# Substitutions in a nanobody against bacterial L-rhamnose 1-epimerase

Target, L-rhamnose 1-epimerase: MERFAWKATVKEGKLEEYKYRHANIWPEMKQVLKEAGISNYTIWNVGNELFGYFECEKGVAYAEKYQAESPVVDKWNEYMKDVMVMEMDPKTGAQPKMQQVFFLP

Starting nanobody, numbered sequentially along the chain: QVQLQESGGGLVQSGGSLRLSCAASRNISIFRTMGWYRQAPGNQRELVASIKKDGDTNYVDSVKGRFTISRDIAENTVYLQMNSLNPEDTAVYYCKGLIGRIHGSVPYWGKGTQVTVSS

The two are predicted to dock like this:
Amino acid sequence: MERFAWKATVKEGKLEEYKYRHANIWPEMKQVLKEAGISNYTIWNVGNELFGYFECEKGVAYAEKYQAESPVVDKWNEYMKDVMVMEMDPKTGAQPKMQQVFFLP
Amino acid sequence: QVQLQESGGGLVQSGGSLRLSCAASRNISIFRTMGWYRQAPGNQRELVASIKKDGDTNYVDSVKGRFTISRDIAENTVYLQMNSLNPEDTAVYYCKGLIGRIHGSVPYWGKGTQVTVSS
């Protein structure tokens, strides 16, 4: 069991649309999450800041590979691009990695 | 994780040709989009050409008819064939790839390769 967290930003004025699209998440996206071994997936906001957390039953590397190979994820990324942006490290241009600082089993 | 490495840059006379290569450490079929960007001194990095998973290509107007983006999935390599080069094409050229994630697409960049076109 591995854990993954992410941070992103909702575009100005798009928070309710972001919530709506997740409330009406595509059945095929639900299947992608299941097949990728993703569970206990929650997304939280404060203002336009988004925070996500999920657990990877098959490990993060497996989940990342499954996502990268999925045409459904590609369609979802295109669909969601008008409501959110992924935060990038301005120095490296890469996605900042969130680090786990505490765990209580 | 994913590494992109450009090669094929150099010095060429105006009117000449170069072919840039971008070798990936992973199967390039996983990228939603791969592309070439360039940056001249004092300018912002700009899109030159891109290619999607389905093979669709896109070009900035200034290179249409002169540059061709292509890929060889078996070699894990994306190419930029640059013909009829002029001094305005002088820049560092960067390879970029986008990989899909459930929480948004993730970009990967190469380190760049210098192209210099002399008059």

All structures and binding outcomes here were predicted from models of the complex, and none was measured.

## Step 1. G100R and G104A

Bearing the G100R and G104A substitutions in CDR3, the binder was predicted to bind the target far less strongly. G100 had lain lightly against the target's helical Q67, A68, V73, D74 and N77, and G104 had grazed target N77 and M86. Replacing glycines adds bulk and restricts the backbone, which may explain why the variant could not be placed reliably. The starting design remained the running best.

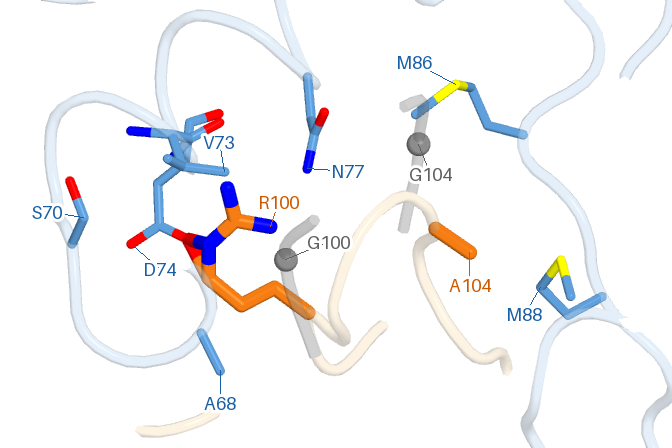
G100R and G104A near target V73, D74, N77 and M86, with old side chains in gray, new ones in orange and target residues in blue. These views use one predicted model apiece and draw its polar contacts as dashes; the description keeps to bonds found in a majority of the models.

## Step 2. G100Y and S105G

The computed outcome of G100Y with S105G was a less stable complex. Binder S105 had hydrogen-bonded to target N77 and glycine has no hydroxyl to offer, while tyrosine put a large ring where G100 had skirted the target. No dependable binding geometry emerged, and both substitutions were dropped.

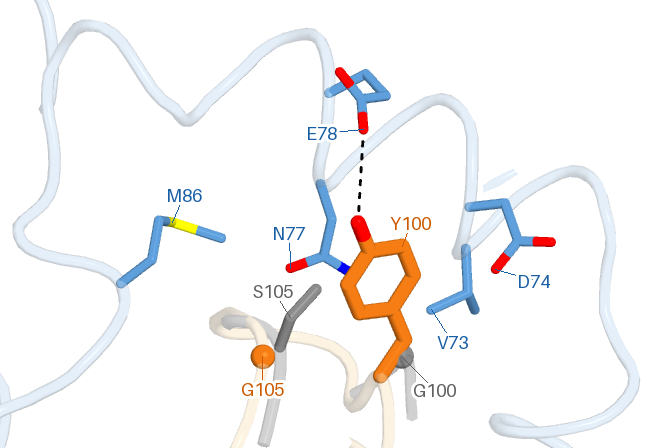
G100Y and S105G beside target V73, D74, N77 and E78.

## Step 3. G104A

The modelled complex with the G104A variant held together far less tightly than the running best. One added methyl group left the binder's position uncertain, although G104 had only brushed target N77 and M86. The loop probably needed glycine's backbone freedom or lacked room for a side chain. G104A, now discarded, could alone account for step 1, leaving the effect of G100R unknown.

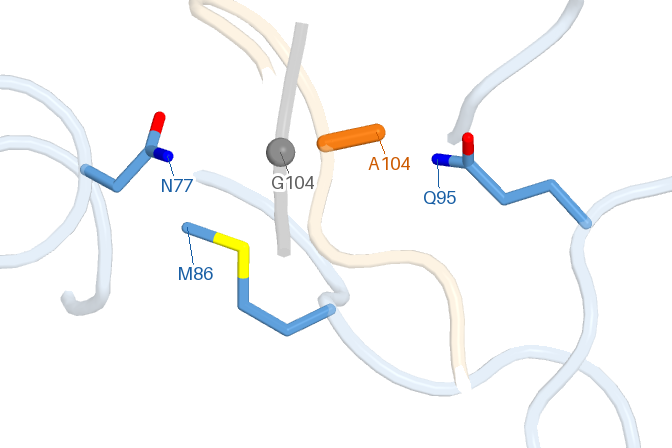
G104A with target N77, M86 and Q95.

## Step 4. I102G and S105G

The I102G/S105G variant lost much of its predicted affinity. Binder I102, in CDR3, had nestled among target M29, L33, Y41, F54 and Q67, with backbone hydrogen bonds to Q67 and W76. Glycine would leave this largely hydrophobic pocket empty, and S105G again removed the hydroxyl facing target N77. The complex became ill defined, and the pair was set aside.

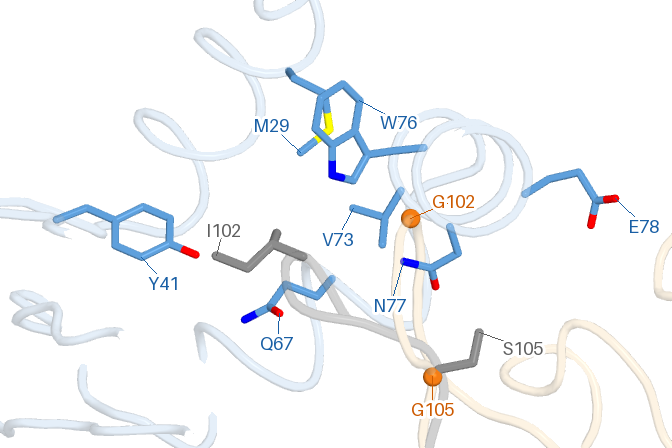
I102G and S105G, overlaid on the earlier design's pose, with target M29, Y41, Q67 and N77.

## Step 5. G100D and I102L

For G100D with I102L, the computed binding verdict was much worse. Aspartate at binder position 100 would bring a negative charge near target D74. Leucine is as hydrophobic as isoleucine but branches differently, and might have fitted the pocket poorly. With no trustworthy complex to inspect, the two effects could not be separated, and neither substitution was kept.

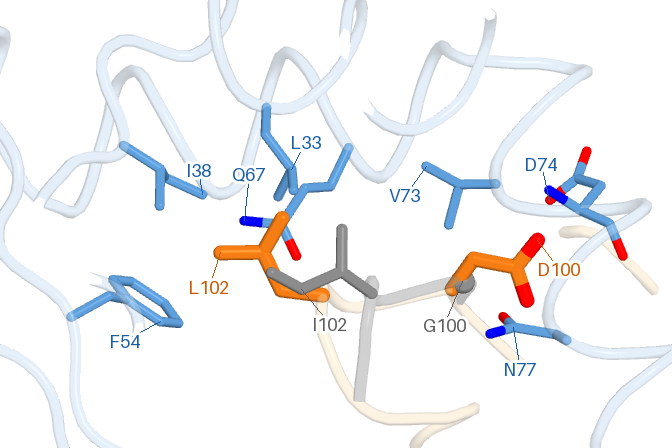
G100D and I102L, superimposed on the earlier pose, with target L33, F54, Q67 and D74.

## Step 6. G100L, R101L, I102R and S105Y

What G100L, R101L, I102R and S105Y produced was weaker predicted binding. Binder R101 had rested against the target's acidic E64, a natural partner for arginine. This set removed that positive charge, introduced one at the hydrophobic pocket and enlarged positions 100 and 105. The variant found no clear placement and was abandoned.

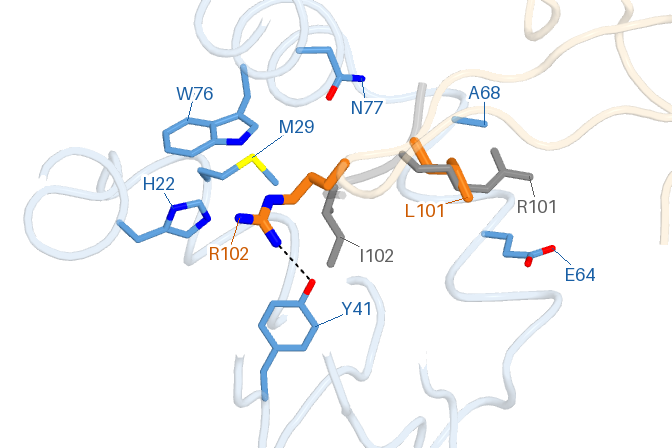
R101L and I102R with target M29, Y41, E64 and W76.

## Step 7. R32I, G100M, R101L and S105G

With R32I, G100M, R101L and S105G, the binder was expected to bind less strongly. R32, in CDR1, had lain against target D74 and N77 and formed a salt bridge with E78. Losing both R32 and R101 plausibly cost attraction to this acidic surface, though the other substitutions may have contributed. The modelled geometry was unreliable, and the starting design stood.

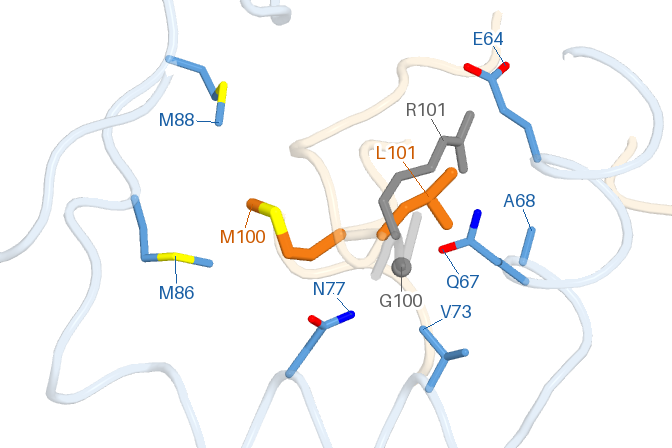
G100M and R101L near target E64, Q67, A68 and V73.

## Step 8. G100S and H103Y

Together, G100S and H103Y stabilized the modelled complex. Where glycine had made only glancing contact, binder S100 pressed against target V73 and D74 and hydrogen-bonded to D74 and N77. Y103 kept histidine's contacts with target F4, W6 and M86 and also reached F54, as might suit a larger ring facing aromatic strand residues. Binder I102 lost its backbone bond to target W76. Either substitution could have supplied the gain, and the pair became the running best.

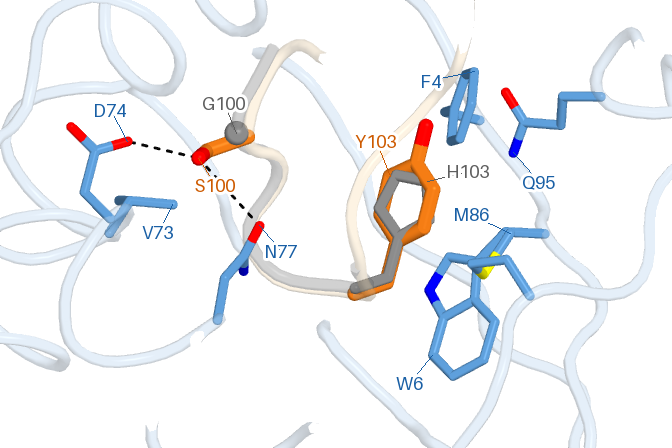
G100S and H103Y with target F4, W6, D74, N77 and M86.

## Step 9. S100N, R101N, S105L and V106L

The complex carrying S100N, R101N, S105L and V106L was predicted to be far looser than the running best. Binder R101 had by now formed a salt bridge with target E64, which neutral asparagine cannot make. The serines that hydrogen-bonded to target N77 were also replaced, as was V106, which had touched target Q95. No convincing arrangement resulted, and the set was discarded.

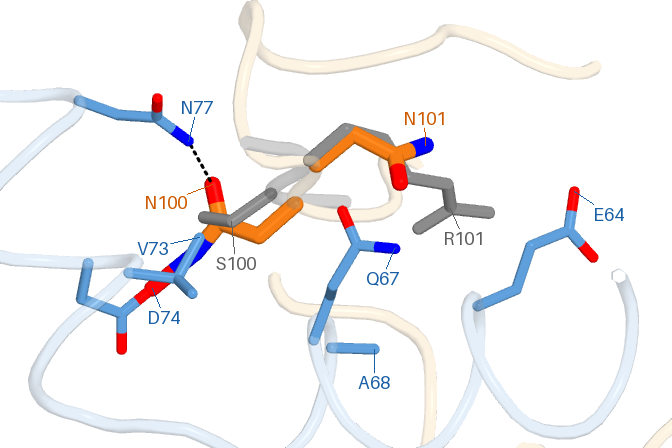
S100N and R101N facing target E64, V73, D74 and N77.

## Step 10. I30S, I99R, S100Y and Y103R

The variant with I30S, I99R, S100Y and Y103R lost a great deal of computed affinity. Binder I99 had leaned on target A68, which I30 in CDR1 also grazed. These nonpolar residues became polar or charged, a bulky ring replaced S100, and arginine took tyrosine's place at the aromatic patch. Any of these might explain the poorly determined complex, and none was retained.

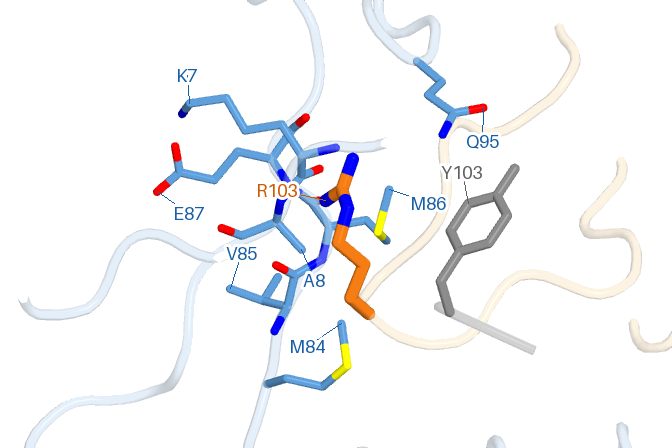
Y103R, laid over the earlier pose, near target M84, M86, E87 and Q95.

## Step 11. S100L, I102R, Y103W and G104R

The predicted verdict on S100L, I102R, Y103W and G104R was much worse binding. The set removed the binder's S100 hydroxyl, put a charge at the hydrophobic pocket and replaced the glycine that had not tolerated even alanine. The binder could not be positioned with any certainty, so little was learned about tryptophan at 103. The running best was unchanged.

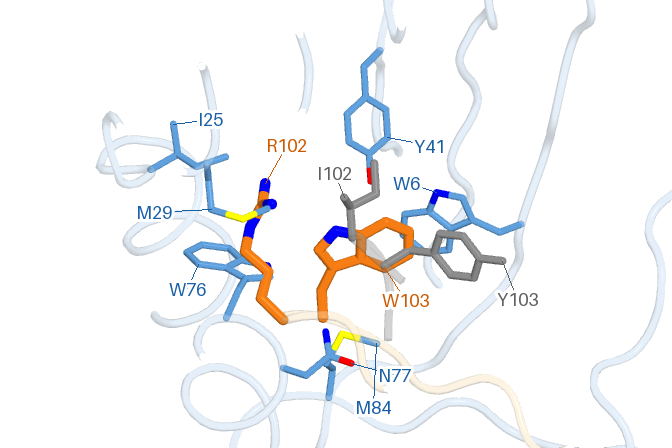
I102R and Y103W, mapped onto the earlier pose, with target W6, M29, Y41 and W76.

## Step 12. Y103N and P107L

Y103N with P107L produced far weaker modelled binding, and the binder shifted on the target. N103 left the aromatic patch, hydrogen-bonding to target H22, W76 and N77 and touching M84, while L107 met target A94 where proline had met M88. Binder R32 lost its salt bridge to target E78. The new polar contacts apparently did not repay the lost packing and charge pairing, and both substitutions were dropped.

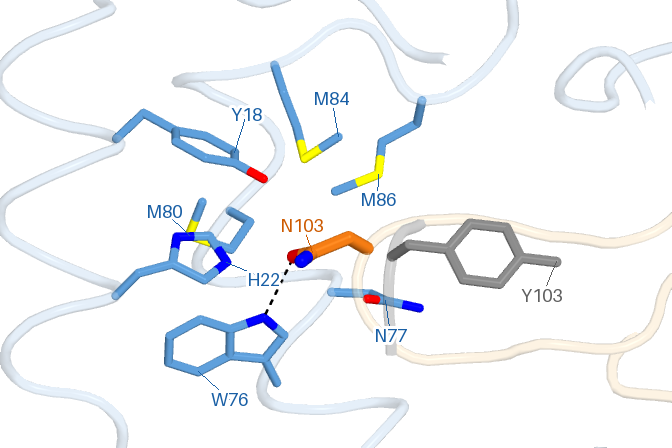
Y103N among target H22, W76, N77 and M84.

## Step 13. I30V, R32D, S100Y and Y103A

Bearing I30V, R32D, S100Y and Y103A, the binder was computed to bind far less strongly. I30V trimmed a marginal contact, but R32D reversed the charge facing target D74 and E78, S100Y added bulk nearby, and Y103A removed the ring from target F4 and W6. Repulsion, crowding and lost packing were all plausible causes of the unresolved complex. The step 8 design remained the running best.

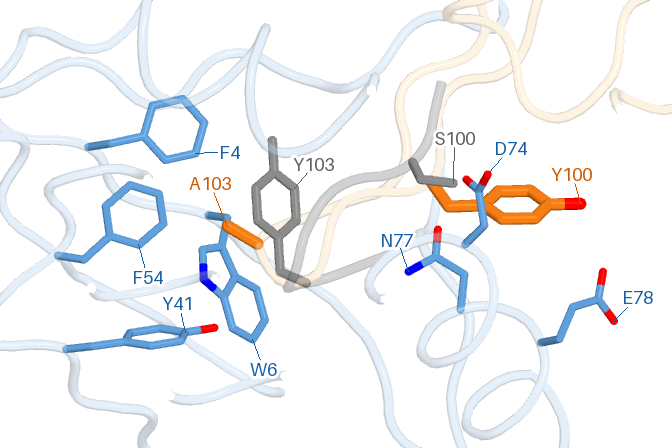
S100Y and Y103A, set on the earlier pose, with target F4, W6, D74 and N77.

## Step 14. K53R and V106F

The predicted outcome of K53R with V106F was a more stable complex. In CDR2, R53 preserved lysine's salt bridge with target D74 and hydrogen bond to the A68 backbone. F106 touched target Q95, as valine had. Elsewhere, binder I30, L98 and I102 gained contact with target A68, E87 and V73, respectively, while Y103 lost target M86 and W109 lost target G93. Small adjustments across the interface may have helped, but the contacts singled out neither substitution. Both were carried forward.

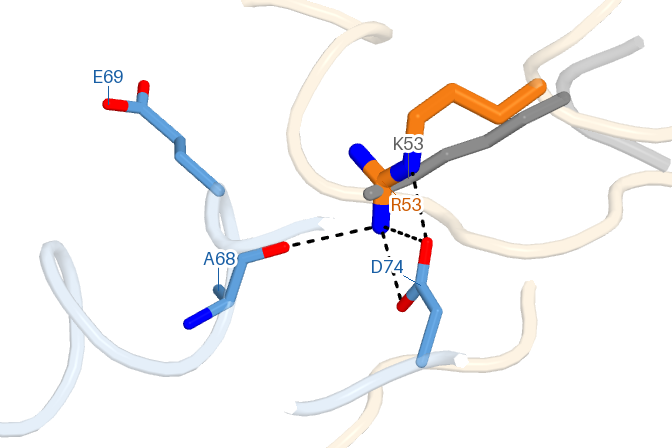
K53R beside target A68, E69 and D74.

## Step 15. Y108V

The Y108V variant was modelled to bind about as tightly as the running best. Neither side chain at this CDR3 position made lasting contact with the target. Binder Y103 gained contacts with target M86 and Q95, while L98 and I99 lost theirs with target E87 and A68, changes that may have offset one another. Tyrosine stayed.

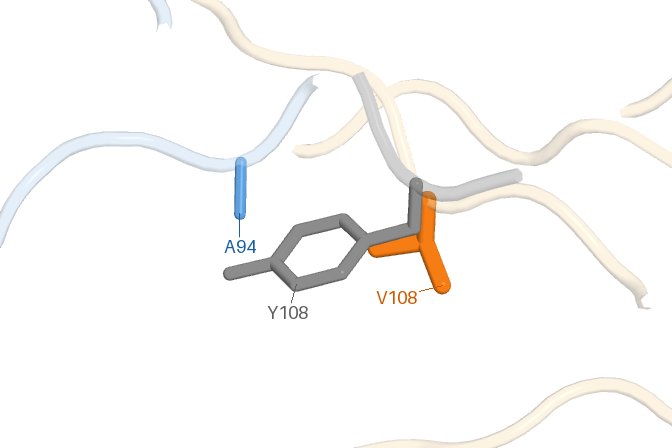
Y108V near target A94.

## Step 16. S105I

The S105I variant gained predicted affinity. Binder S105 had hydrogen-bonded to target N77, touched M86 and paired with the M86 backbone. Isoleucine gave up the side-chain hydrogen bond but lay against N77 and M86, and the backbone pairing extended to target M88. Its β-branched side chain favors an extended backbone, which may have helped CDR3 align with this target loop. The serine hydroxyl was evidently dispensable, and S105I joined the running best.

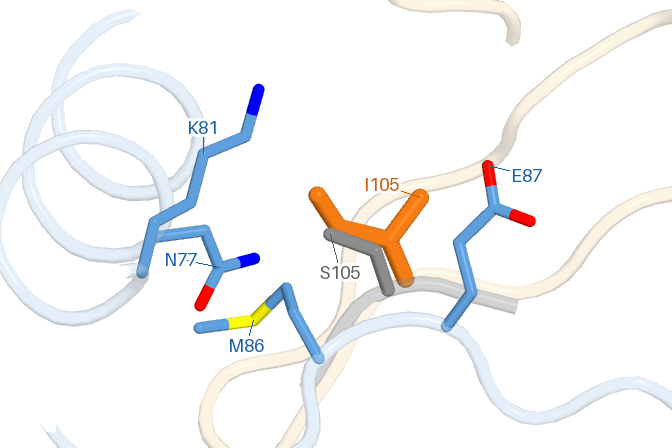
S105I with target N77, K81, M86 and E87.

## Step 17. I28L, I99V, S100G and P107A

For I28L, I99V, S100G and P107A together, the computed verdict was improved binding. Binder position 28 stayed clear of the target, V99 kept the contact with target A68, and the return to G100 surrendered a hydrogen bond to target D74. P107 had rested on target M88 and P90, whereas A107 touched D89 and formed a backbone hydrogen bond with M88. Alanine has the amide hydrogen that proline lacks, an appealing explanation, though the substitution was not tested alone. Binder R32 and W109 also gained hydrogen bonds to target N77 and D89, respectively. All four substitutions were kept.

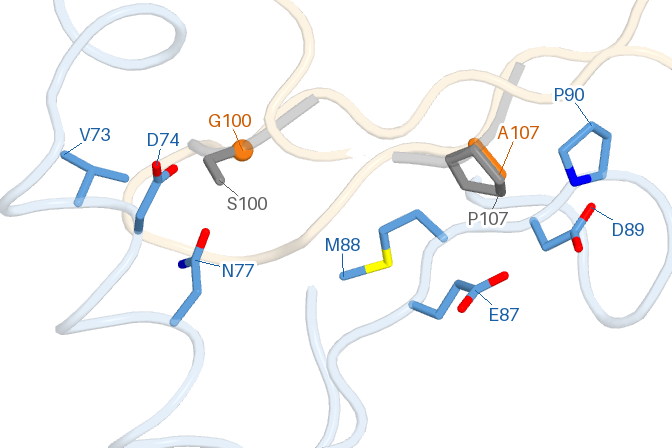
S100G and P107A with target D74, N77, M88, D89 and P90.

## Step 18. G100S, I105V, F106I and A107D

What G100S, I105V, F106I and A107D yielded was weaker predicted binding. Binder S100 regained its hydrogen bond to target D74, and I106 kept phenylalanine's contact with target M88 while adding Q95. However, V105 touched only target N77, D107 merely skimmed M88 and G93, and the backbone pairing with the target loop disappeared. Valine may have been too short to reach M86, and aspartate may have been repelled by target E87 and D89. The set was not adopted.

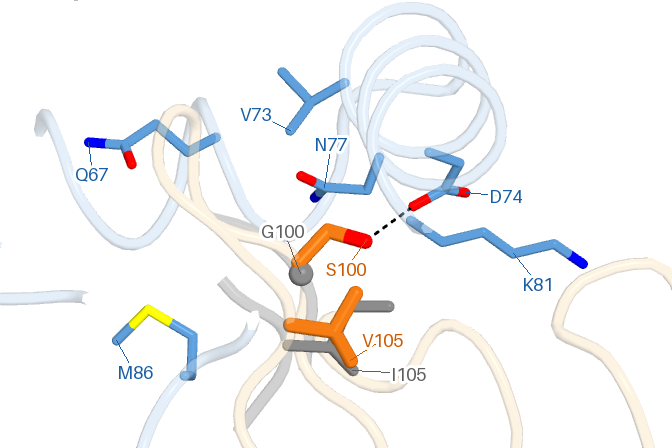
G100S and I105V with target D74, N77, K81 and M86.

## The resulting design

The best design overall came from step 17 and was predicted to bind far better than the start, with a confidently modelled interface. It carried I28L, K53R, I99V, H103Y, S105I, V106F and P107A, with glycine restored at position 100.

Final sequence: QVQLQESGGGLVQSGGSLRLSCAASRNLSIFRTMGWYRQAPGNQRELVASIKRDGDTNYVDSVKGRFTISRDIAENTVYLQMNSLNPEDTAVYYCKGLVGRIYGIFAYWGKGTQVTVSS

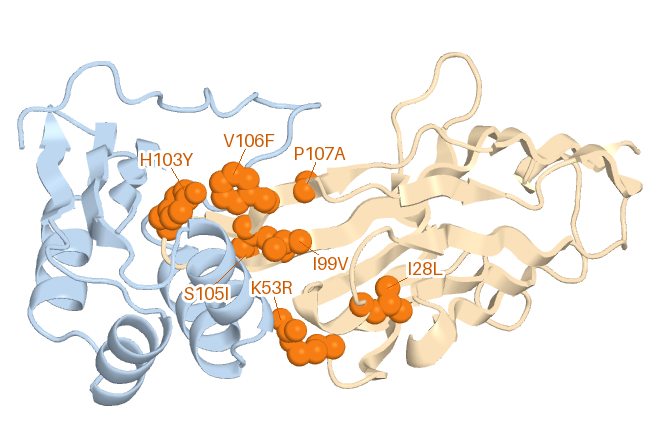
The final complex, with the target in pale blue, the binder in pale orange and side chains that differ from the start as orange spheres.

## What this target wants from a binder

The predictions favored an interface carried mainly by CDR3: isoleucine at 102 in the pocket of target M29, L33, Y41 and Q67, an aromatic ring at 103 against target F4 and W6, and glycine at 104. Position 100 did best small, as glycine or serine. Beyond these, I105, F106 and A107 followed the target's M86–D89 loop, with 105 and 107 pairing backbone to backbone.

Positive charges suited the acidic surroundings. Binder R32 paired with target E78, R53 with D74, R101 with E64, and K96 with E87 and D89.

The models argued most directly against a side chain at binder position 104. With less certainty, because the substitutions came in groups, they also disfavored bulk at 100, removing or charging the side chain at 102, losing the ring at 103, giving up R32 or R101, and placing acidic residues at 32, 100 or 107.